Scientist: The target is an HPt domain-containing protein, or possibly one domain of it, and the binder is a nanobody.

Target sequence: MALNYNLSKVYALSDNDSEFVNEILTLFVTEVPEDLAQIKEGIKKKDHKHAYAYAHKIKPTLDLLGLNVAFEEILQLEAWTKTEGKKKDIEDTFKSIKNQINDAVKEIKKDFDL

Starting nanobody: QVQLVESGGGLVQPGGSLRLSCAASGFTFLLYQETWVRQAPGKGPEWIATINLLDYIYYDDSTKGRFTISRDNAKNTLYLQMTSLKPEDTALYYCAKIGFFSRPDDLSALAYRGPGTQVTVSS

The two are predicted to dock like this:
């Protein structure tokens, strides 16, 4: 049983288990780290709309792969973008999201030989 | 062969309602979000709404509260329920599919689109 992700929703969505699972995981490990970099750039530049766009983009993927704590934290990040909050108020939350995603990516790559 | 075909457009008076349908055929199960887009004559395309595989729903602010996206997976059909229609809603409406990992409003990432159905709101 994986420590940093859960595929229950992925298995529930399709009759084509192995090809579907592999495609989702490949896209997650290749695209979501780049989206994190975009969120970080938005926070750094105080570009709340940019940070929102990429937080909004990755939110369903965190739900899909069972990163439930990161999902709740991405909601906090989205709220922060809508109130145009200060950089210092969100940096720890972003680091927590990033660490959880990076841990999941590392475990997925190991488990599925990616 | 994959196809998306819209229907349900037409002429309606201001304040009226229409329900658009989008029938999908020829698709195997793929990682897509399903979206509605409109384009008025002489204007660029305008994103309306997207629904993803997990039933997350996203709306553009200009139509939020008046338009409702839904789908029936058993019928492979996407819907747009439009209410309180205004003359500025006059446009060609089309359904499209966007990759699951794309932003739900990214019109540059459309993988497939239909030919559209005309909605005209006029007195």
């Amino acid at each position: 049983m994986a420590l940093n992700y859960n595929l229950s929703k992925v298995y529930a969505l399709s009759d084509n288990d192995s090809e579907f699972v592999n495609e989702i995981l490949t896209l997650f490990v290749t695209e979501v780290p780049e989206d994190l970099a975009q969120i970080k750039e938005g926070i750094k530049k105080k570009d709340h709309k940019h940070a929102y766009a990429y937080a909004h983009k990755i939110k369903p993927t965190l739900d899909l792969l069972g990163l439930n704590v990161a999902f709740e934290e991405i909601l906090q990040l989205e709220a922060w973008t809508k109130t145009e909050g200060k950089k210092k108020d969100i940096e720890d939350t972003f680091k927590s999201i990033k660490n959880q995603i990076n841990d999941a990516v590392k475990e997925i790559k190991k488990d599925f030989d990616l | 062969q994959v196809q998306l075909v819209e229907s349900g457009g037409g002429l309606v008076q201001p304040g009226g309602s229409l329900r658009l349908s989008c029938a999908a055929s020829g698709f195997t199960f793929l990682l897509y979000q399903e979206t509605w887009v409109r384009q008025a004559p002489g204007k660029g395309p305008e994103w309306i709404a997207t629904i993803n595989l997990l039933d997350y729903i996203y709306y553009d602010d200009s139509t939020k509260g008046r338009f409702t996206i839904s789908r029936d997976n058993a019928k492979n059909t996407l819907y747009l329920q439009m209410t309180s229609l205004k003359p500025e809603d006059t446009a060609l409406y089309y359904c499209a599919k966007i990759g699951f990992f794309s932003r739900p409003d990214d019109l540059s990432a459309l993988a497939y689109r239909g030919p559209g159905t005309q909605v005209t709101v006029s007195s």

What is the site like?

Colleague: It is mostly helical, with hydrophobic target residues such as F20, I24, F28 and L64 alongside charged E23, K57 and D63. All structures and outcomes here are computed predictions, not measurements. Numbering is sequential along each chain rather than by an antibody scheme, and substitutions are always in the binder.

Scientist: What does L53Q+Y58F do in CDR2?

Colleague: It ranks far worse than the start, with no reliable pose. Binder L53 originally grazes target L13, and binder Y58 rests against target H56. The variant adds polarity at one position and removes a hydroxyl at the other; either could matter.

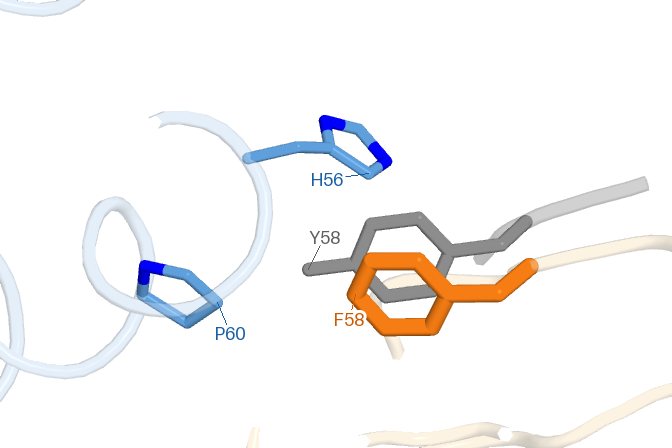
Y58F beside target H56 and P60, with the old side chain gray, the new one orange and target residues blue. Throughout, dashed lines are the polar contacts of just the one model drawn; the text counts only contacts that most of the models share.

Scientist: And L31K+R103G?

Colleague: The ranking is essentially unchanged, so the start remains the working design. In CDR1, lysine keeps target F20 but trades leucine's packing on E23 and I24 for a salt bridge to E23. In CDR3, glycine nearly loses target K57. The new charge pair may offset the lost packing.

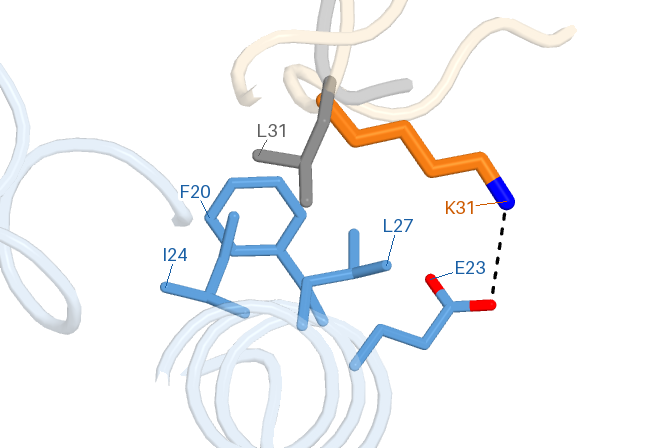
L31K with target F20, E23, I24 and L27.

Scientist: How does L31S+L54D+F100Y fare?

Colleague: It is a large predicted loss, and the binder's placement becomes uncertain. All the replaced side chains make hydrophobic contacts. Binder L54 lies against target D63 and L64, so aspartate there might repel D63, though its effect isn't isolated.

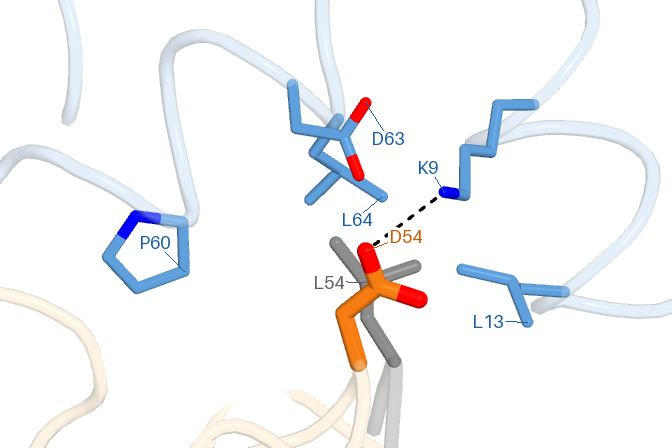
L54D with target K9, L13, P60, D63 and L64.

Scientist: What about F29S+F101W+R103F?

Colleague: Predicted affinity rises, and this becomes the working design. Binder F103 packs against target A53 and Y54 as well as K57, arginine's partner; a ring plausibly suits their nonpolar surfaces. Binder W101 gives up target I24 and V32 but gains E31, a hydrogen bond to D35 and a backbone hydrogen bond to K57. Binder position 29 stays peripheral. Elsewhere, binder L53 gains target F20, and binder F100 shifts from target P60 and T61 to I24. No substitution earns the credit alone.

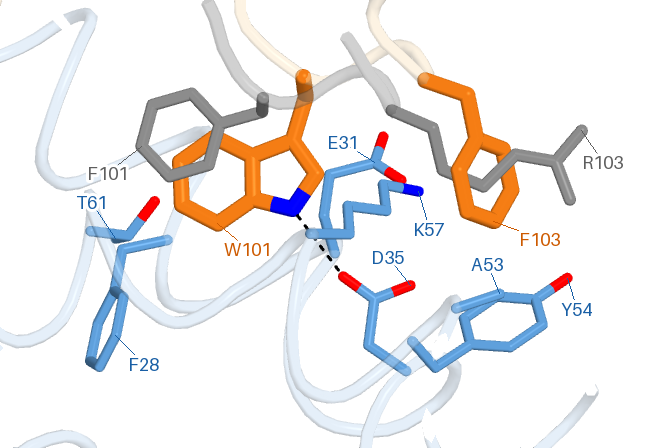
F101W+R103F with target F28, E31, D35, A53, Y54, K57 and T61.

Scientist: What happens with L54I+Y56G+F103V?

Colleague: It is far inferior by the score, without a dependable pose. Glycine removes the tyrosine that packs against target P60 and hydrogen-bonds to D63. The beta-branched isoleucine and valine may also fit poorly where leucine and phenylalanine sit.

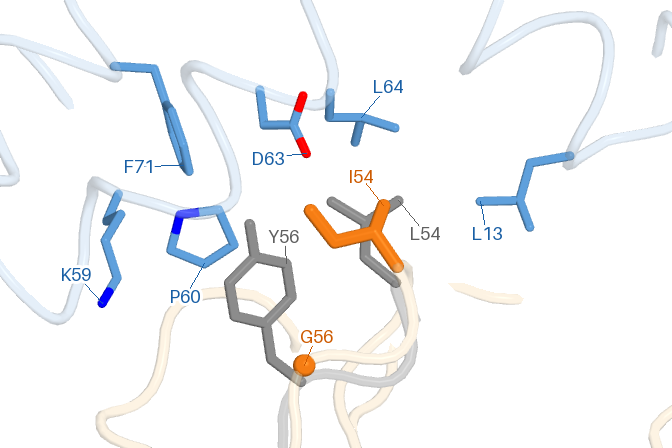
L54I+Y56G near target K59, P60, D63 and L64.

Scientist: And Y56S+W101E?

Colleague: Predicted affinity falls sharply, and no clear pose emerges. Binder W101 lies against target L27, F28, E31 and T61, so glutamate would bring negative charge to a partly hydrophobic, partly acidic patch. Serine may also be too short to reach target D63.

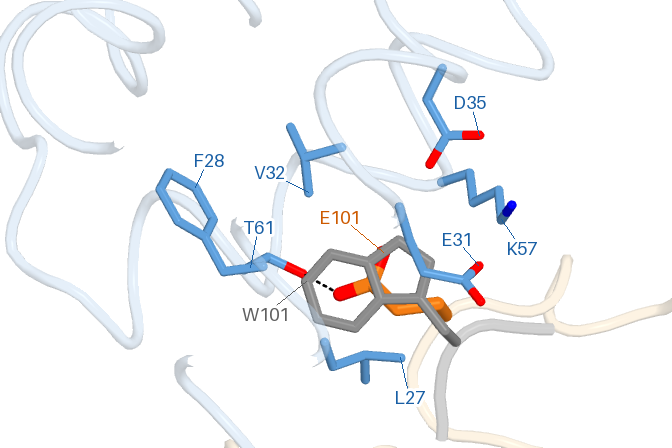
W101E with target L27, F28, E31, D35 and T61.

Scientist: Where does L53K+F100M+S102I rank?

Colleague: Far worse, with the binder's position unresolved. Lysine replaces a leucine lying against target L13 and F20, where burying charge is probably costly. The ring against target I24 also goes, while the replaced serine only brushes target K57.

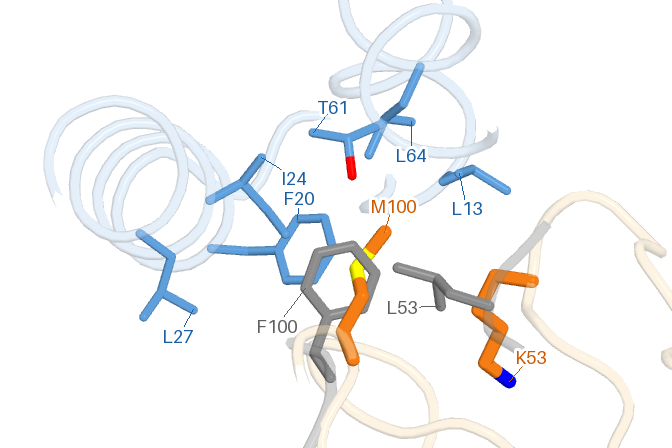
F100M+L53K near target L13, F20, I24 and L64.

Scientist: What comes of S29V+L30I+L54F?

Colleague: A large predicted loss. In CDR1, valine picks up target F20 while isoleucine loses it. In CDR2, phenylalanine keeps target P60 and L64 but loses D63, perhaps because its rigid ring fits less closely than leucine. Staying hydrophobic doesn't guarantee the same fit.

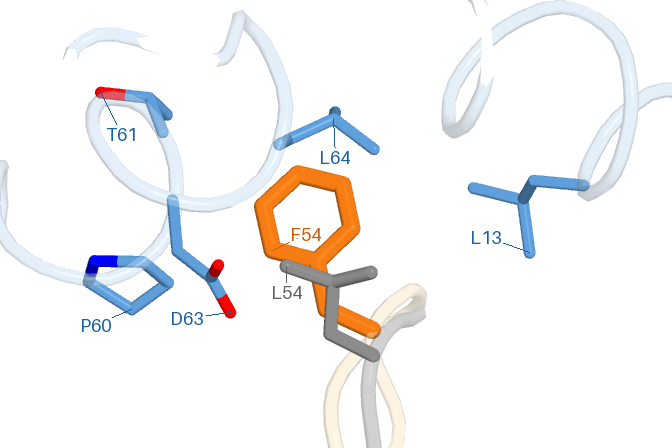
L54F with target L13, P60, T61, D63 and L64.

Scientist: How about Y56F+F103Q?

Colleague: It is predicted to destabilize the complex greatly, leaving no trustworthy pose. Phenylalanine lacks tyrosine's hydroxyl, the likely donor to target D63. Glutamine removes the ring against target A53, Y54 and K57. Either loss could be responsible.

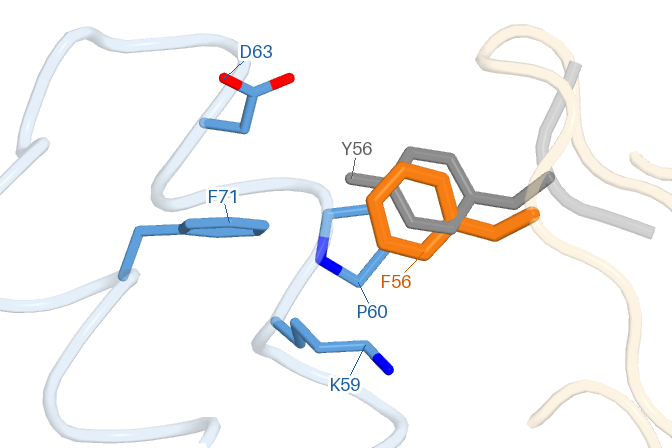
Y56F with target K59, P60, D63 and F71.

Scientist: And S29R+L30F+F103A?

Colleague: It ranks much worse. Arginine forms a salt bridge with target E23, but binder positions 30 and 53 both lose target F20, and alanine only skims target K57. The charge pair apparently cannot repay so much lost packing.

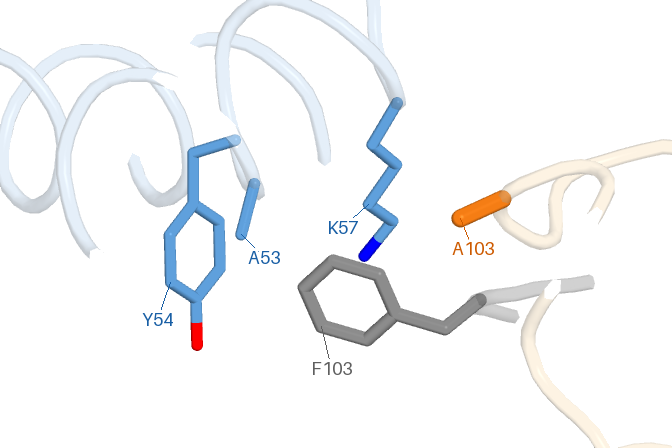
F103A with target A53, Y54 and K57.

Scientist: What does L53F+S102T+F103H do?

Colleague: Predicted affinity falls steeply. Binder F53 contacts target L64 instead of L13 and F20. Histidine hydrogen-bonds to the backbone of target A53 but loses Y54, while threonine, like serine, hardly reaches target K57. Losing those aromatic partners may outweigh the new bond.

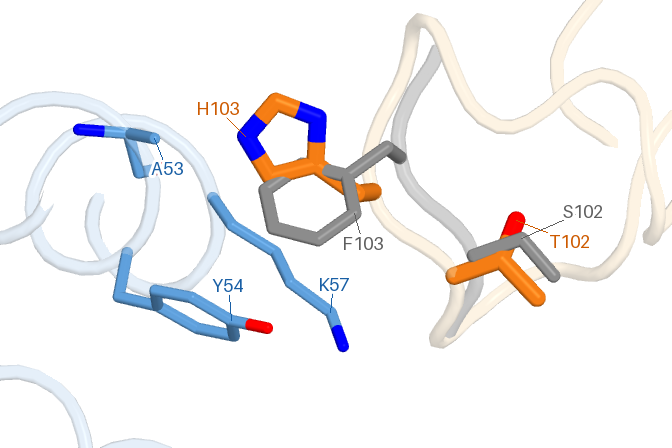
F103H+S102T with target A53, Y54 and K57.

Scientist: How does I57T+W101F compare?

Colleague: It is superior by the score and becomes the working design. Restoring binder F101 sacrifices tryptophan's hydrogen bonds but regains target I24 and V32. Binder F100 returns from target I24 to P60 and T61, though binder L53 loses target F20. The smaller ring may seat CDR3 better. Binder position 57 makes no lasting contact either way, but an indirect contribution remains possible.

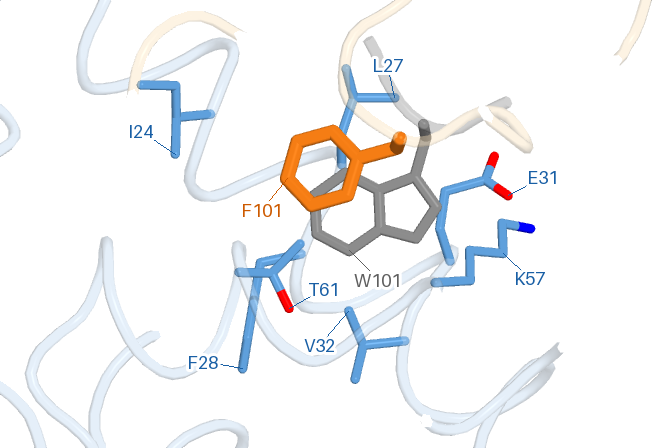
W101F with target I24, L27, F28, E31, V32 and T61.

Scientist: What about Y56G+Y58G+F100R?

Colleague: The predicted loss is large, and the pose is uncertain. The glycines strip CDR2 of rings that contact target H56, K59, P60 and D63, and may loosen the loop. Arginine puts charge where phenylalanine covers the largely nonpolar surface of target P60, T61 and L64.

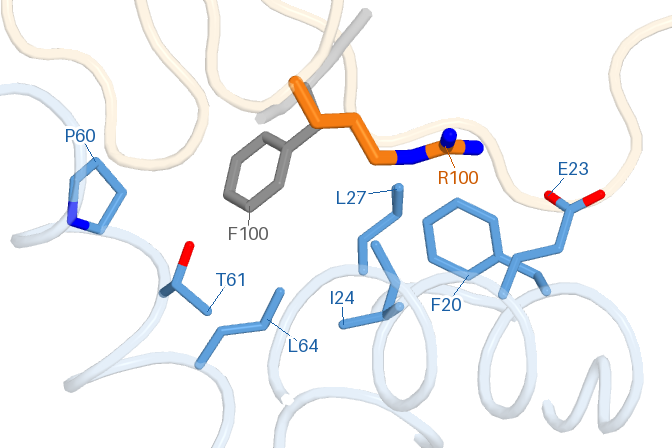
F100R near target I24, P60, T61 and L64.

Scientist: And L31P+L53M+S102D?

Colleague: That is a predicted gain, carried forward as the working design. Proline keeps leucine's contacts with target F20, E23 and I24, and may stiffen CDR1. Flexible methionine keeps target L13 and adds F20, which binder L30 relinquishes. Aspartate only grazes target K57, as serine does, though their opposite charges could help. These contributions can't be separated.

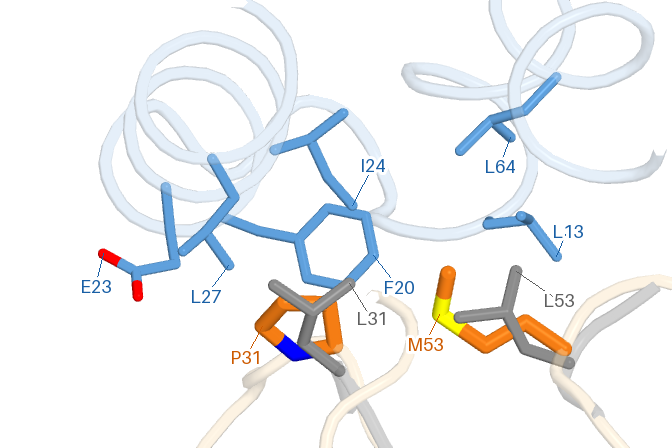
L31P+L53M near target L13, F20, E23 and I24.

Scientist: What happens with L30W+F103L?

Colleague: It ranks far worse. Tryptophan reaches target E23, and binder L54 gains target P60, but binder L103 keeps only target K57, losing A53 and Y54. This suggests that the patch favors a broad ring over hydrophobicity alone, although the bulky tryptophan may also hurt.

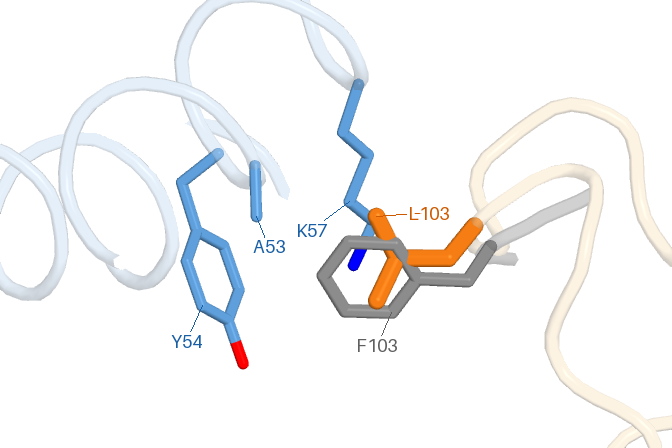
F103L with target A53, Y54 and K57.

Scientist: How does M53F+F101L+F103P fare?

Colleague: It is predicted to destabilize the complex severely, with no credible placement. CDR3 loses its rings against target F28 and Y54, and proline may distort the loop. Phenylalanine may also be too rigid to follow methionine onto target L13 and F20.

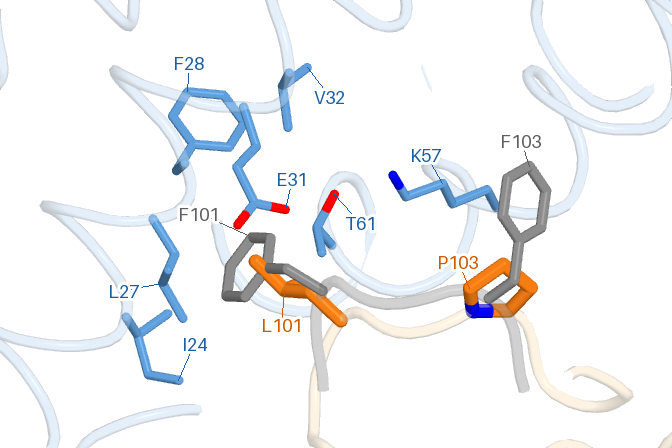
F101L+F103P near target I24, L27, F28, V32 and K57.

Scientist: And Y58I+F100M?

Colleague: Predicted affinity falls a long way. Isoleucine scarcely reaches target H56, and methionine keeps target L64 but loses P60 and T61. Binder P31 also loses target E23. Neither replacement seems to cover the surface that a flat ring does.

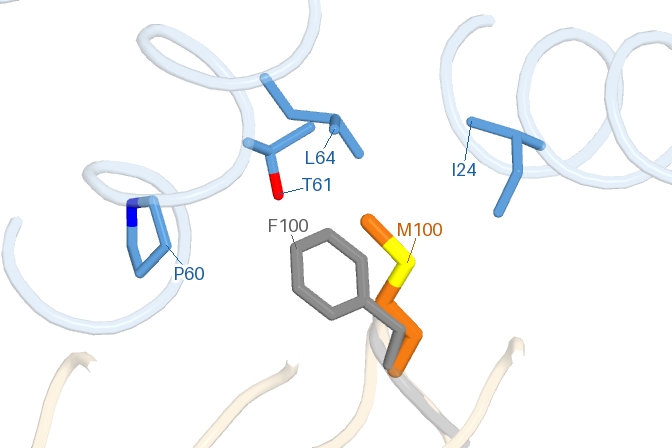
F100M with target I24, P60, T61 and L64.

Scientist: What about P31L+Q33R+F103R?

Colleague: It is far inferior by the score. Binder L31 adds target L27, binder L30 and M53 gain packing, and binder position 33 still has no steady partner. Binder R103 loses target A53 and brings positive charge beside K57, which may hurt, but the contacts don't fully explain the drop.

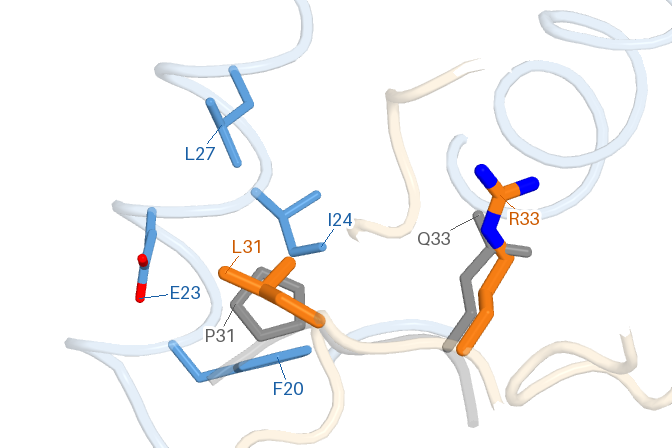
P31L+Q33R with target F20, E23, I24 and L27.

Scientist: Which design is best overall?

Colleague: The one carrying F29S+L31P+L53M+I57T+S102D+R103F. It ranks far better than the start, and its interface is predicted with confidence.

Final sequence: QVQLVESGGGLVQPGGSLRLSCAASGFTSLPYQETWVRQAPGKGPEWIATINMLDYTYYDDSTKGRFTISRDNAKNTLYLQMTSLKPEDTALYYCAKIGFFDFPDDLSALAYRGPGTQVTVSS

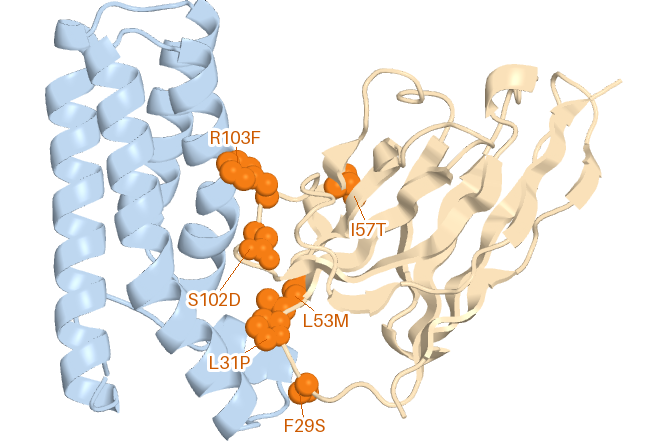
The final complex, with the target pale blue, the binder pale orange and side chains that differ from the start as orange spheres.

Scientist: So what does this target want from a binder?

Colleague: The predictions favor an aromatic CDR3: binder F100 on target P60, T61 and L64; binder F101 among target I24, L27, F28 and V32; and binder F103 across target A53, Y54 and K57. In CDR2, they favor binder L54 against target D63 and L64, binder Y56 hydrogen-bonding to target D63, and binder Y58 on target H56. Nonaromatic hydrophobic residues, binder P31 and M53, cover the area around target F20, though position 31 accepts some variety.

Since the substitutions come in groups, these preferences are inferences. They argue against removing those rings, putting charge at binder positions 53, 54, 100 or 101, or placing phenylalanine at 53 or 54. Here, trading packing for a salt bridge or hydrogen bond brings no predicted gain.